# Fitting a nanobody to a helix and its neighboring loop

This site asks a binder to cover small nonpolar patches without stranding the charged groups around them. Along one helix, alanines and a tryptophan lie among arginine, lysine and histidine, while an adjoining loop offers tryptophan, proline, glutamate and leucine. The target is a catechol 2,3-dioxygenase-like lactoylglutathione lyase family enzyme from Paenibacillus. All structures and binding outcomes here are computed, not measured.

Target sequence: MNQMGSAAIVTSYIYIPVSDANRSGAWYAKHLGFQWNPELGQNIELRTTTGVWMFMRTDYPLPSAEDTARRPVFGLQVSDIQALHQSLQEQGQQVSAITEDEGGSIFVLTDPDGNQIEIWGGWPNLR

Starting nanobody: QVQLVESGGGLVQPGRSLRLSCAASGYTDDILYEAWYRQAPGKQRELVASIYFDDRTNYADSVKGRFTISRDNGKNTVYLQMNSLKPEDTAVYYCNVDASDYWGQGTQVTVSS

Structure prediction before any mutation:
Amino acid sequence: MNQMGSAAIVTSYIYIPVSDANRSGAWYAKHLGFQWNPELGQNIELRTTTGVWMFMRTDYPLPSAEDTARRPVFGLQVSDIQALHQSLQEQGQQVSAITEDEGGSIFVLTDPDGNQIEIWGGWPNLR
Amino acid sequence: QVQLVESGGGLVQPGRSLRLSCAASGYTDDILYEAWYRQAPGKQRELVASIYFDDRTNYADSVKGRFTISRDNGKNTVYLQMNSLKPEDTAVYYCNVDASDYWGQGTQVTVSS
Repeated sequence: MNQMGSAAIVTSYIYIPVSDANRSGAWYAKHLGFQWNPELGQNIELRTTTGVWMFMRTDYPLPSAEDTARRPVFGLQVSDIQALHQSLQEQGQQVSAITEDEGGSIFVLTDPDGNQIEIWGGWPNLR
Repeated sequence: QVQLVESGGGLVQPGRSLRLSCAASGYTDDILYEAWYRQAPGKQRELVASIYFDDRTNYADSVKGRFTISRDNGKNTVYLQMNSLKPEDTAVYYCNVDASDYWGQGTQVTVSS
């Protein structure tokens, strides 16, 4: 098939607002295992464990703690939601209680700047 | 609350070495990285070296190969080993944790013949 200058979607990426790229980069690397290079010029780039690009922006407004309608910036499906929840709690990270319904188990993790991340245990039955 | 005290500065001749220390107290297990900065008269504060929770390090180009940041296992002390010192390394040196707004008084390093 010939793609004569037209662009198919190659990949997806996410922006996240942060107060400091080195602090947040280290945080995501430490607690979620994301790939991160602290070298200046590369330090605003994160990669999830499955290869999704995330770019940290210091020029975007940070999430407001007063915004009760705030939604997660992105989600992560994890293989053992109970173990991750316990580990994050033991490390003093801000996590909600695990809730369960027909879509599986979820909790919300909050990063140092108030960005919310949905953590999902996957479909309870094969789909 | 984290408290930072820098020490080890002094007056030295070019080509000599100094070892700076940063004693940190009030630490929790949540420290993500520690860094050394410096500020020469009339200039902005600049990053010199950083060490992260996983022991990765980063250095300013002007100090690569001459300076080494390290951490004492089991203690809340960060070091900056400064070898082959040059007059342009003259500055007040500060340590910092997690890019906080808190700064100590720093320690003066003067390299002069």

Numbering runs sequentially along each chain. Every swap is in the nanobody, and each design is compared with the parent sequence, meaning the best one so far.

## Methionine in place of Phe53

This CDR2 swap seems to hurt predicted binding badly. Phe53 rests on Ala26, Ala29 and Lys30 of the target helix, whereas the methionine design has no reliable pose. A flexible chain probably covers the small alanines less well than a flat ring.

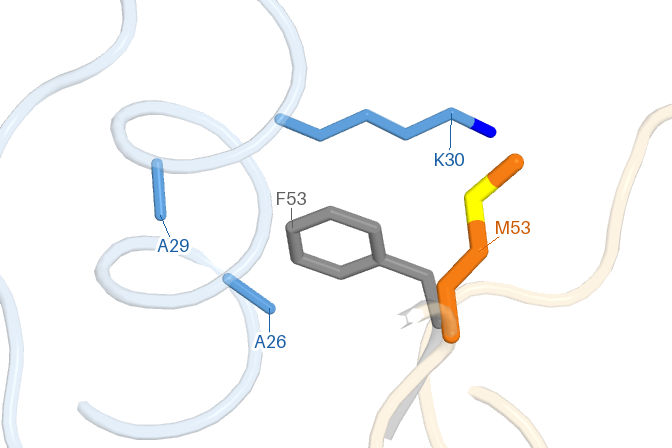
Methionine (orange) in place of Phe53 (gray), overlaid on the parent's pose beside target Ala26, Ala29 and Lys30 (blue). The close-ups each come from a single predicted structure, whose polar contacts are dashed; the description keeps to bonds found in a majority of the models.

## Leucine in place of Phe53

Modeled next is leucine at the same position, and it appears to impair binding severely. No dependable complex emerges. Leucine is nonpolar too, so the target's alanine patch seems to need more than hydrophobicity.

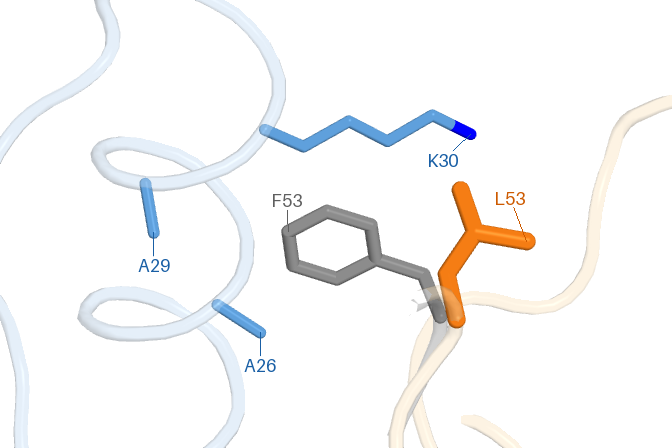
Leucine in place of Phe53, overlaid on the parent's pose near target Ala26, Ala29 and Lys30.

## Tryptophan in place of Tyr52

The predicted interaction suffers greatly with this CDR2 swap. Tyrosine lies against Trp36 and Pro38 of the target loop, but tryptophan leaves the placement uncertain. Its larger ring system may not fit there.

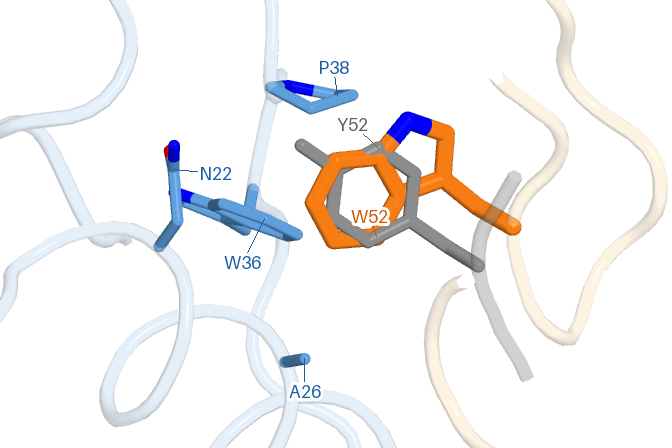
Tryptophan in place of Tyr52, with target Asn22, Ala26, Trp36 and Pro38.

## Phenylalanine in place of Asp30, leucine in place of Asn58

The computed outcome of this pair is a large loss. In the parent, CDR1's Asp30 grazes target Lys30, Gln91 and Gln93, and CDR2's Asn58 hydrogen-bonds to the backbone of target Pro38. The design has no convincing pose, and neither swap can be singled out.

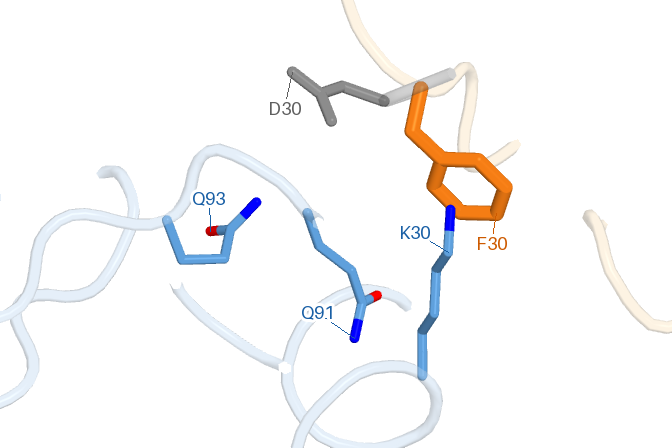
Phenylalanine in place of Asp30, overlaid on the parent's pose near target Lys30, Gln91 and Gln93.

## Lysine in place of Arg56

This CDR2 swap leaves the predicted interaction about as strong as before. Arginine leans on target Trp36 and hydrogen-bonds to its backbone. Lysine instead rests on target Pro38, while the nanobody's Tyr52 gains a hydrogen bond to target Asn22. These changes may offset each other, and the parent keeps arginine.

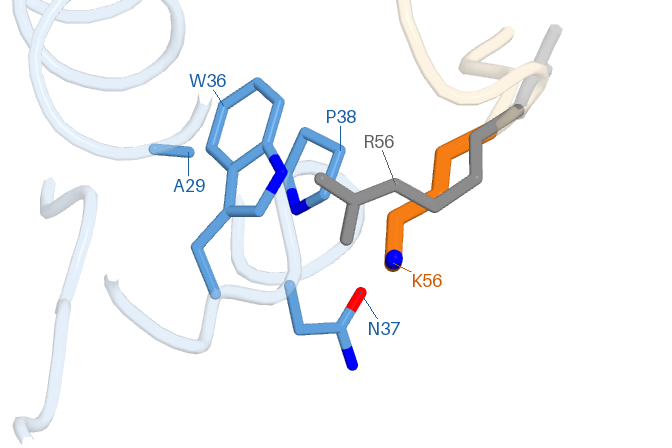
Lysine in place of Arg56, with target Ala29, Trp36, Asn37 and Pro38.

## Asparagine in place of Tyr52

Predicted affinity falls far below the parent's, and no trustworthy pose remains. A short polar amide presumably cannot replace the ring's contact with target Trp36 and Pro38.

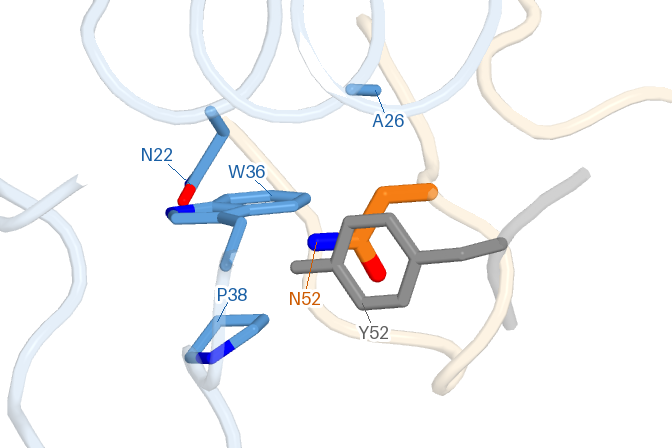
Asparagine in place of Tyr52, with target Asn22, Ala26, Trp36 and Pro38.

## Isoleucine in place of Leu32, leucine in place of Tyr52

Together these swaps seem very harmful to modeled binding. CDR1's Leu32 sits against target Arg23, Ala26, Trp27 and Lys30, while Tyr52 meets the loop. With both reshaped, the complex is poorly defined, and either could be responsible.

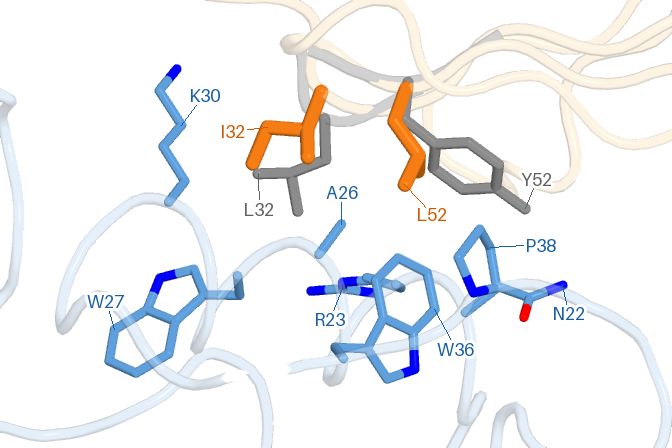
Isoleucine in place of Leu32 and leucine in place of Tyr52, overlaid on the parent's pose near target Ala26, Trp27, Trp36 and Pro38.

## Tyrosine in place of Arg56, serine in place of Asn58

In the model, this pair appears to impair binding sharply. The original side chains hydrogen-bond to the target backbone at Trp36 and Pro38, respectively. The design has no credible pose, so the contacts cannot show which swap matters more.

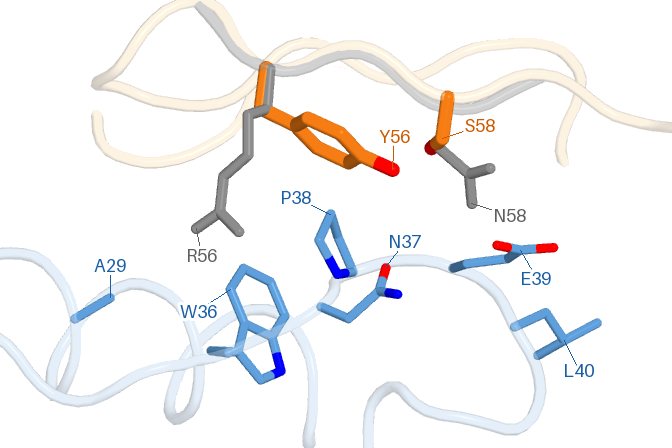
Tyrosine in place of Arg56 and serine in place of Asn58, overlaid on the parent's pose near target Trp36 through Leu40.

## Glutamate in place of Asp30, glycine in place of Ala99

The predicted interaction benefits from these swaps. Where aspartate only skims the target, glutamate lies against Lys30 and His31, forms a salt bridge with that lysine and hydrogen-bonds to His31 and Gln93. Its extra methylene plausibly brings the charge within reach.

In CDR3, glycine only brushes target Asp20, as alanine does. Elsewhere, the nanobody's Tyr33 gains packing and a hydrogen bond with Asp20, and its Tyr52 bonds to target Asn22. Neither swap is tested alone, so credit cannot be assigned. Both enter the parent sequence.

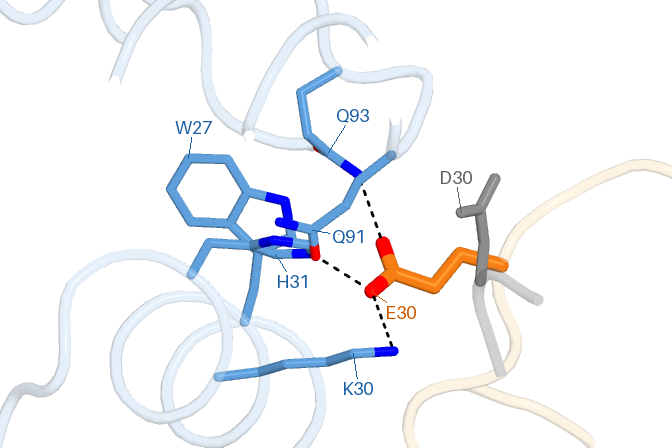
Glutamate in place of Asp30, with target Trp27, Lys30, His31, Gln91 and Gln93.

## Valine in place of Asn58

The computed outcome is an improvement. Asparagine's hydrogen bond to the backbone of target Pro38 gives way to valine's packing against Pro38 and Glu39. A compact nonpolar group may be worth more here than a bond that competes with water. Valine is carried forward.

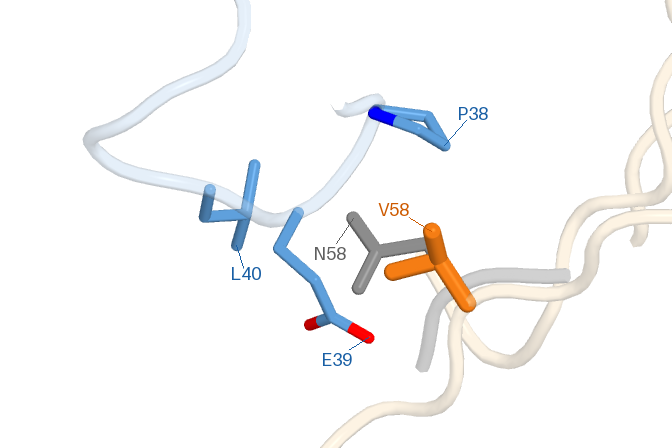
Valine in place of Asn58, with target Pro38, Glu39 and Leu40.

## Methionine in place of Leu32

This swap greatly weakens the modeled interaction. In the current parent, leucine nestles against target Arg23, Ala26 and Trp27, but methionine yields no settled pose. The spot probably depends on leucine's particular shape.

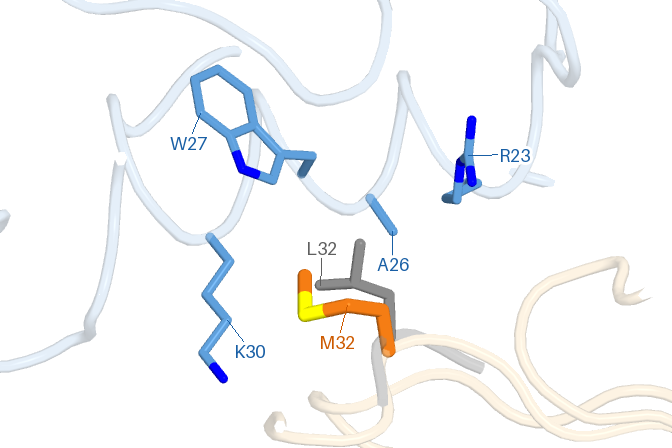
Methionine in place of Leu32, overlaid on the parent's pose near target Arg23, Ala26, Trp27 and Lys30.

## Isoleucine in place of Leu32

Tested alone, isoleucine leaves predicted affinity much diminished. It retains target Ala26 and Trp27 but loses Arg23, as does the nanobody's Asp98. Glu30 gains packing on target Lys30 while giving up its packing on His31 and its bond to Gln93. Moving the branch nearer the backbone seems to disturb the surrounding fit.

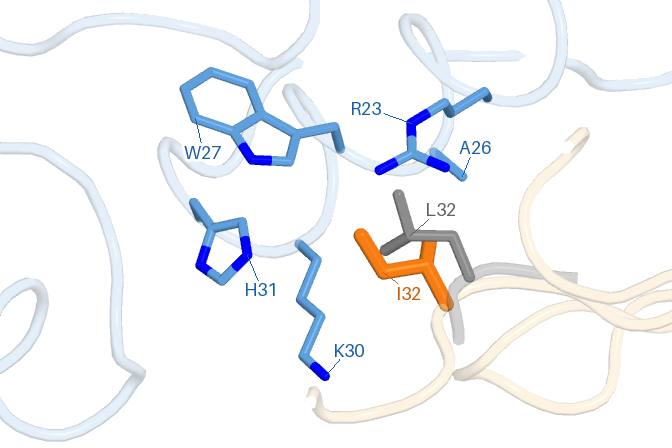
Isoleucine in place of Leu32, with target Arg23, Ala26, Trp27, Lys30 and His31.

## Asparagine in place of Glu30, valine in place of Phe53

This combination seems to hurt predicted binding heavily, and its pose is unresolved. It removes both the charge that pairs with target Lys30 and the ring covering target Ala26 and Ala29. Either loss might suffice.

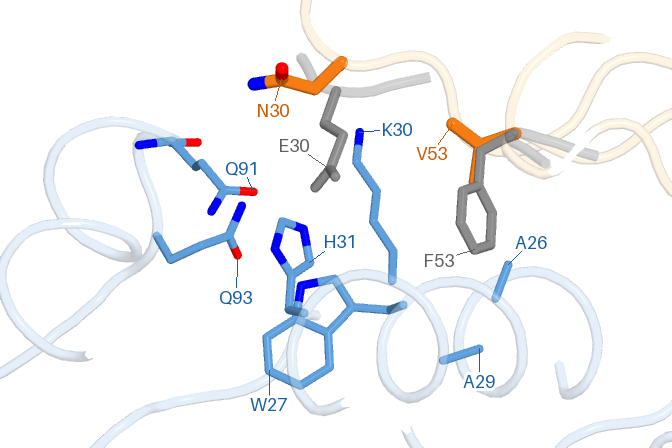
Asparagine in place of Glu30 and valine in place of Phe53, overlaid on the parent's pose near target Ala26, Ala29, Lys30 and His31.

## Phenylalanine in place of Tyr52

As modeled, this swap appears to enhance binding. Both rings contact target Asn22, Trp36 and Pro38, and tyrosine's earlier bond to Asn22 is already absent in this parent. The nanobody's Val58 now also reaches target Leu40. Shedding the hydroxyl may ease burial of the ring, though the contacts do not establish this. Phenylalanine joins the parent sequence.

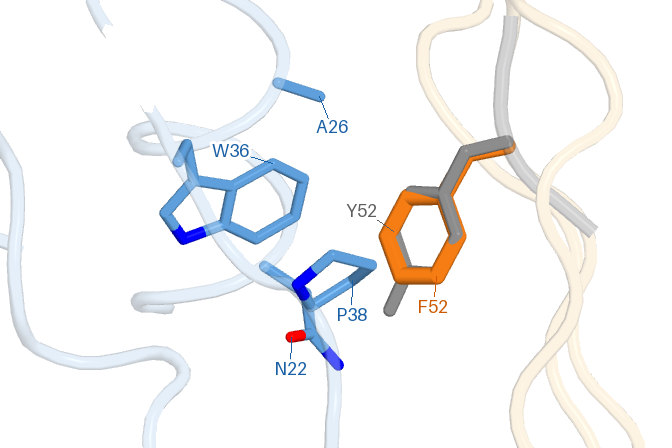
Phenylalanine in place of Tyr52, with target Asn22, Ala26, Trp36 and Pro38.

## Leucine in place of Phe53, on the updated parent

The predicted interaction again suffers badly, with no reliable placement. The swaps adopted since the first test evidently do not make up for losing the ring over target Ala26, Ala29 and Lys30.

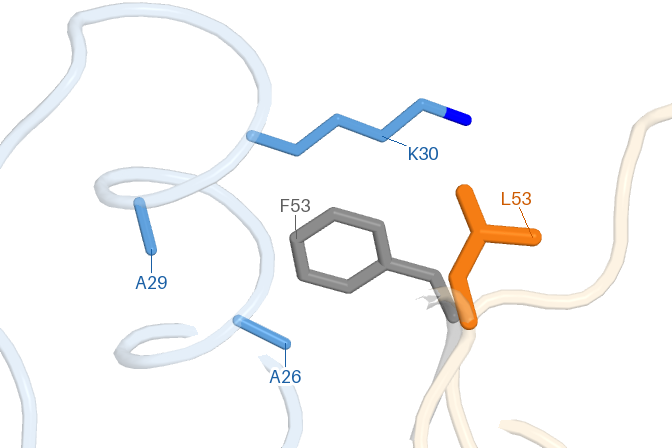
Leucine in place of Phe53, overlaid on the updated parent's pose near target Ala26, Ala29 and Lys30.

## Isoleucine in place of Phe52

The computed result is a large loss. Isoleucine keeps target Trp36 and picks up Ala26, but leaves Asn22 and Pro38. The nanobody's Glu30 also loses its hold on target His31 and Gln93. New contacts, from Leu32 to target Lys30 and from Tyr33 to target Asn22, do not compensate. Taken together, the swaps at position 52 suggest a space suited to a six-membered aromatic ring.

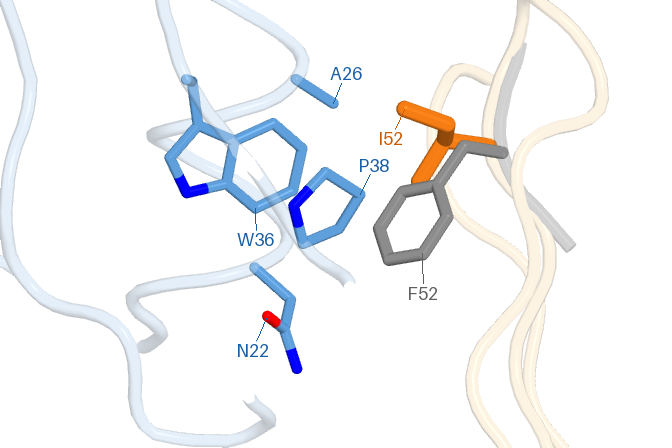
Isoleucine in place of Phe52, with target Asn22, Ala26, Trp36 and Pro38.

## Lysine in place of Tyr33

This CDR1 swap is predicted to weaken the interaction greatly. Tyrosine hydrogen-bonds to target Asp20 and lies across Asp20, Asn22 and Arg23, whereas lysine offers only a salt bridge to Asp20. The nanobody's Leu32 also loses target Arg23, and Val58 loses target Leu40. An exposed charge pair seems a poor substitute for the ring's coverage.

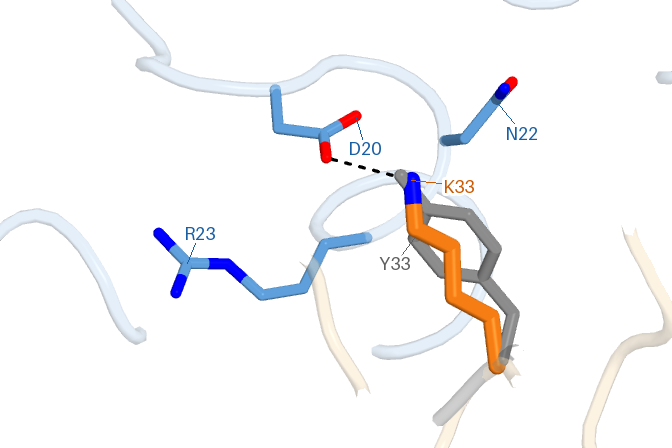
Lysine in place of Tyr33, with target Asp20, Asn22 and Arg23.

## Asparagine in place of Tyr33, tryptophan in place of Tyr59

Expected affinity drops far below the parent's. Asparagine scarcely reaches target Asp20, Asn22 and Arg23. In CDR2, Tyr59 grazes target Leu40, while tryptophan makes no consistent contact. Leu32 and Val58 lose the same target partners as in the lysine design, which hints at position 33, but the swaps are not separated.

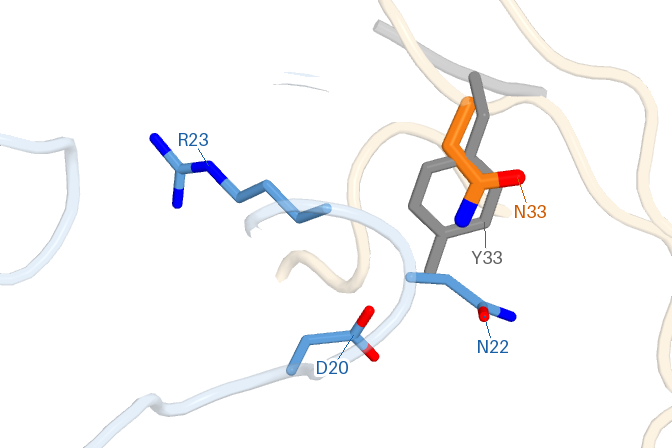
Asparagine in place of Tyr33, with target Asp20, Asn22 and Arg23.

## The resulting nanobody

The best design carries glutamate in place of Asp30, phenylalanine in place of Tyr52, valine in place of Asn58 and glycine in place of Ala99. It is predicted to bind far better than the starting nanobody, with a confidently modeled interface.

Final sequence: QVQLVESGGGLVQPGRSLRLSCAASGYTDEILYEAWYRQAPGKQRELVASIFFDDRTVYADSVKGRFTISRDNGKNTVYLQMNSLKPEDTAVYYCNVDGSDYWGQGTQVTVSS

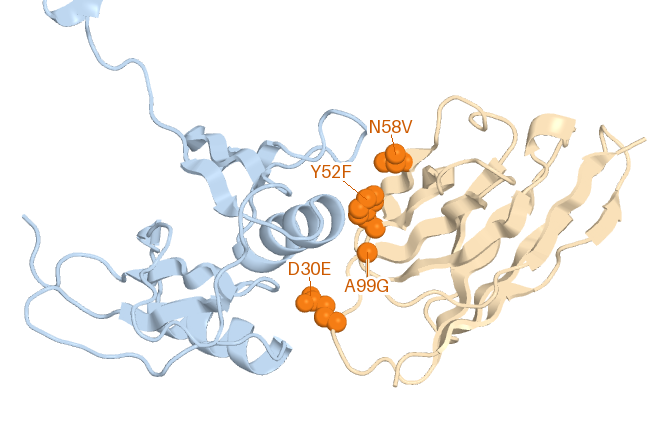
The whole final complex, with the target pale blue, the nanobody pale orange and side chains that differ from the start as orange spheres.

## What this target wants

Along the target helix, the predictions favor the nanobody's Phe53 over Ala26 and Ala29, and its Leu32 against Arg23, Ala26 and Trp27. They favor Tyr33 for its combination of a ring and a hydrogen bond to target Asp20. Glu30 supplies a long acidic side chain for target Lys30, His31 and Gln93, although its benefit is seen only together with Gly99.

Along the target loop, they favor phenylalanine at nanobody position 52 against Trp36 and Pro38, and compact valine at 58 against Pro38, Glu39 and Leu40. Position 56 accepts either arginine or lysine. Framework Leu47 on target Leu40 and CDR3's Asp98 on target Arg23 also make contact, but neither is varied.

The predictions argue against replacing the rings at 33, 52 and 53 with nonaromatic side chains, enlarging position 52 to tryptophan, or treating methionine and isoleucine as equivalents of Leu32.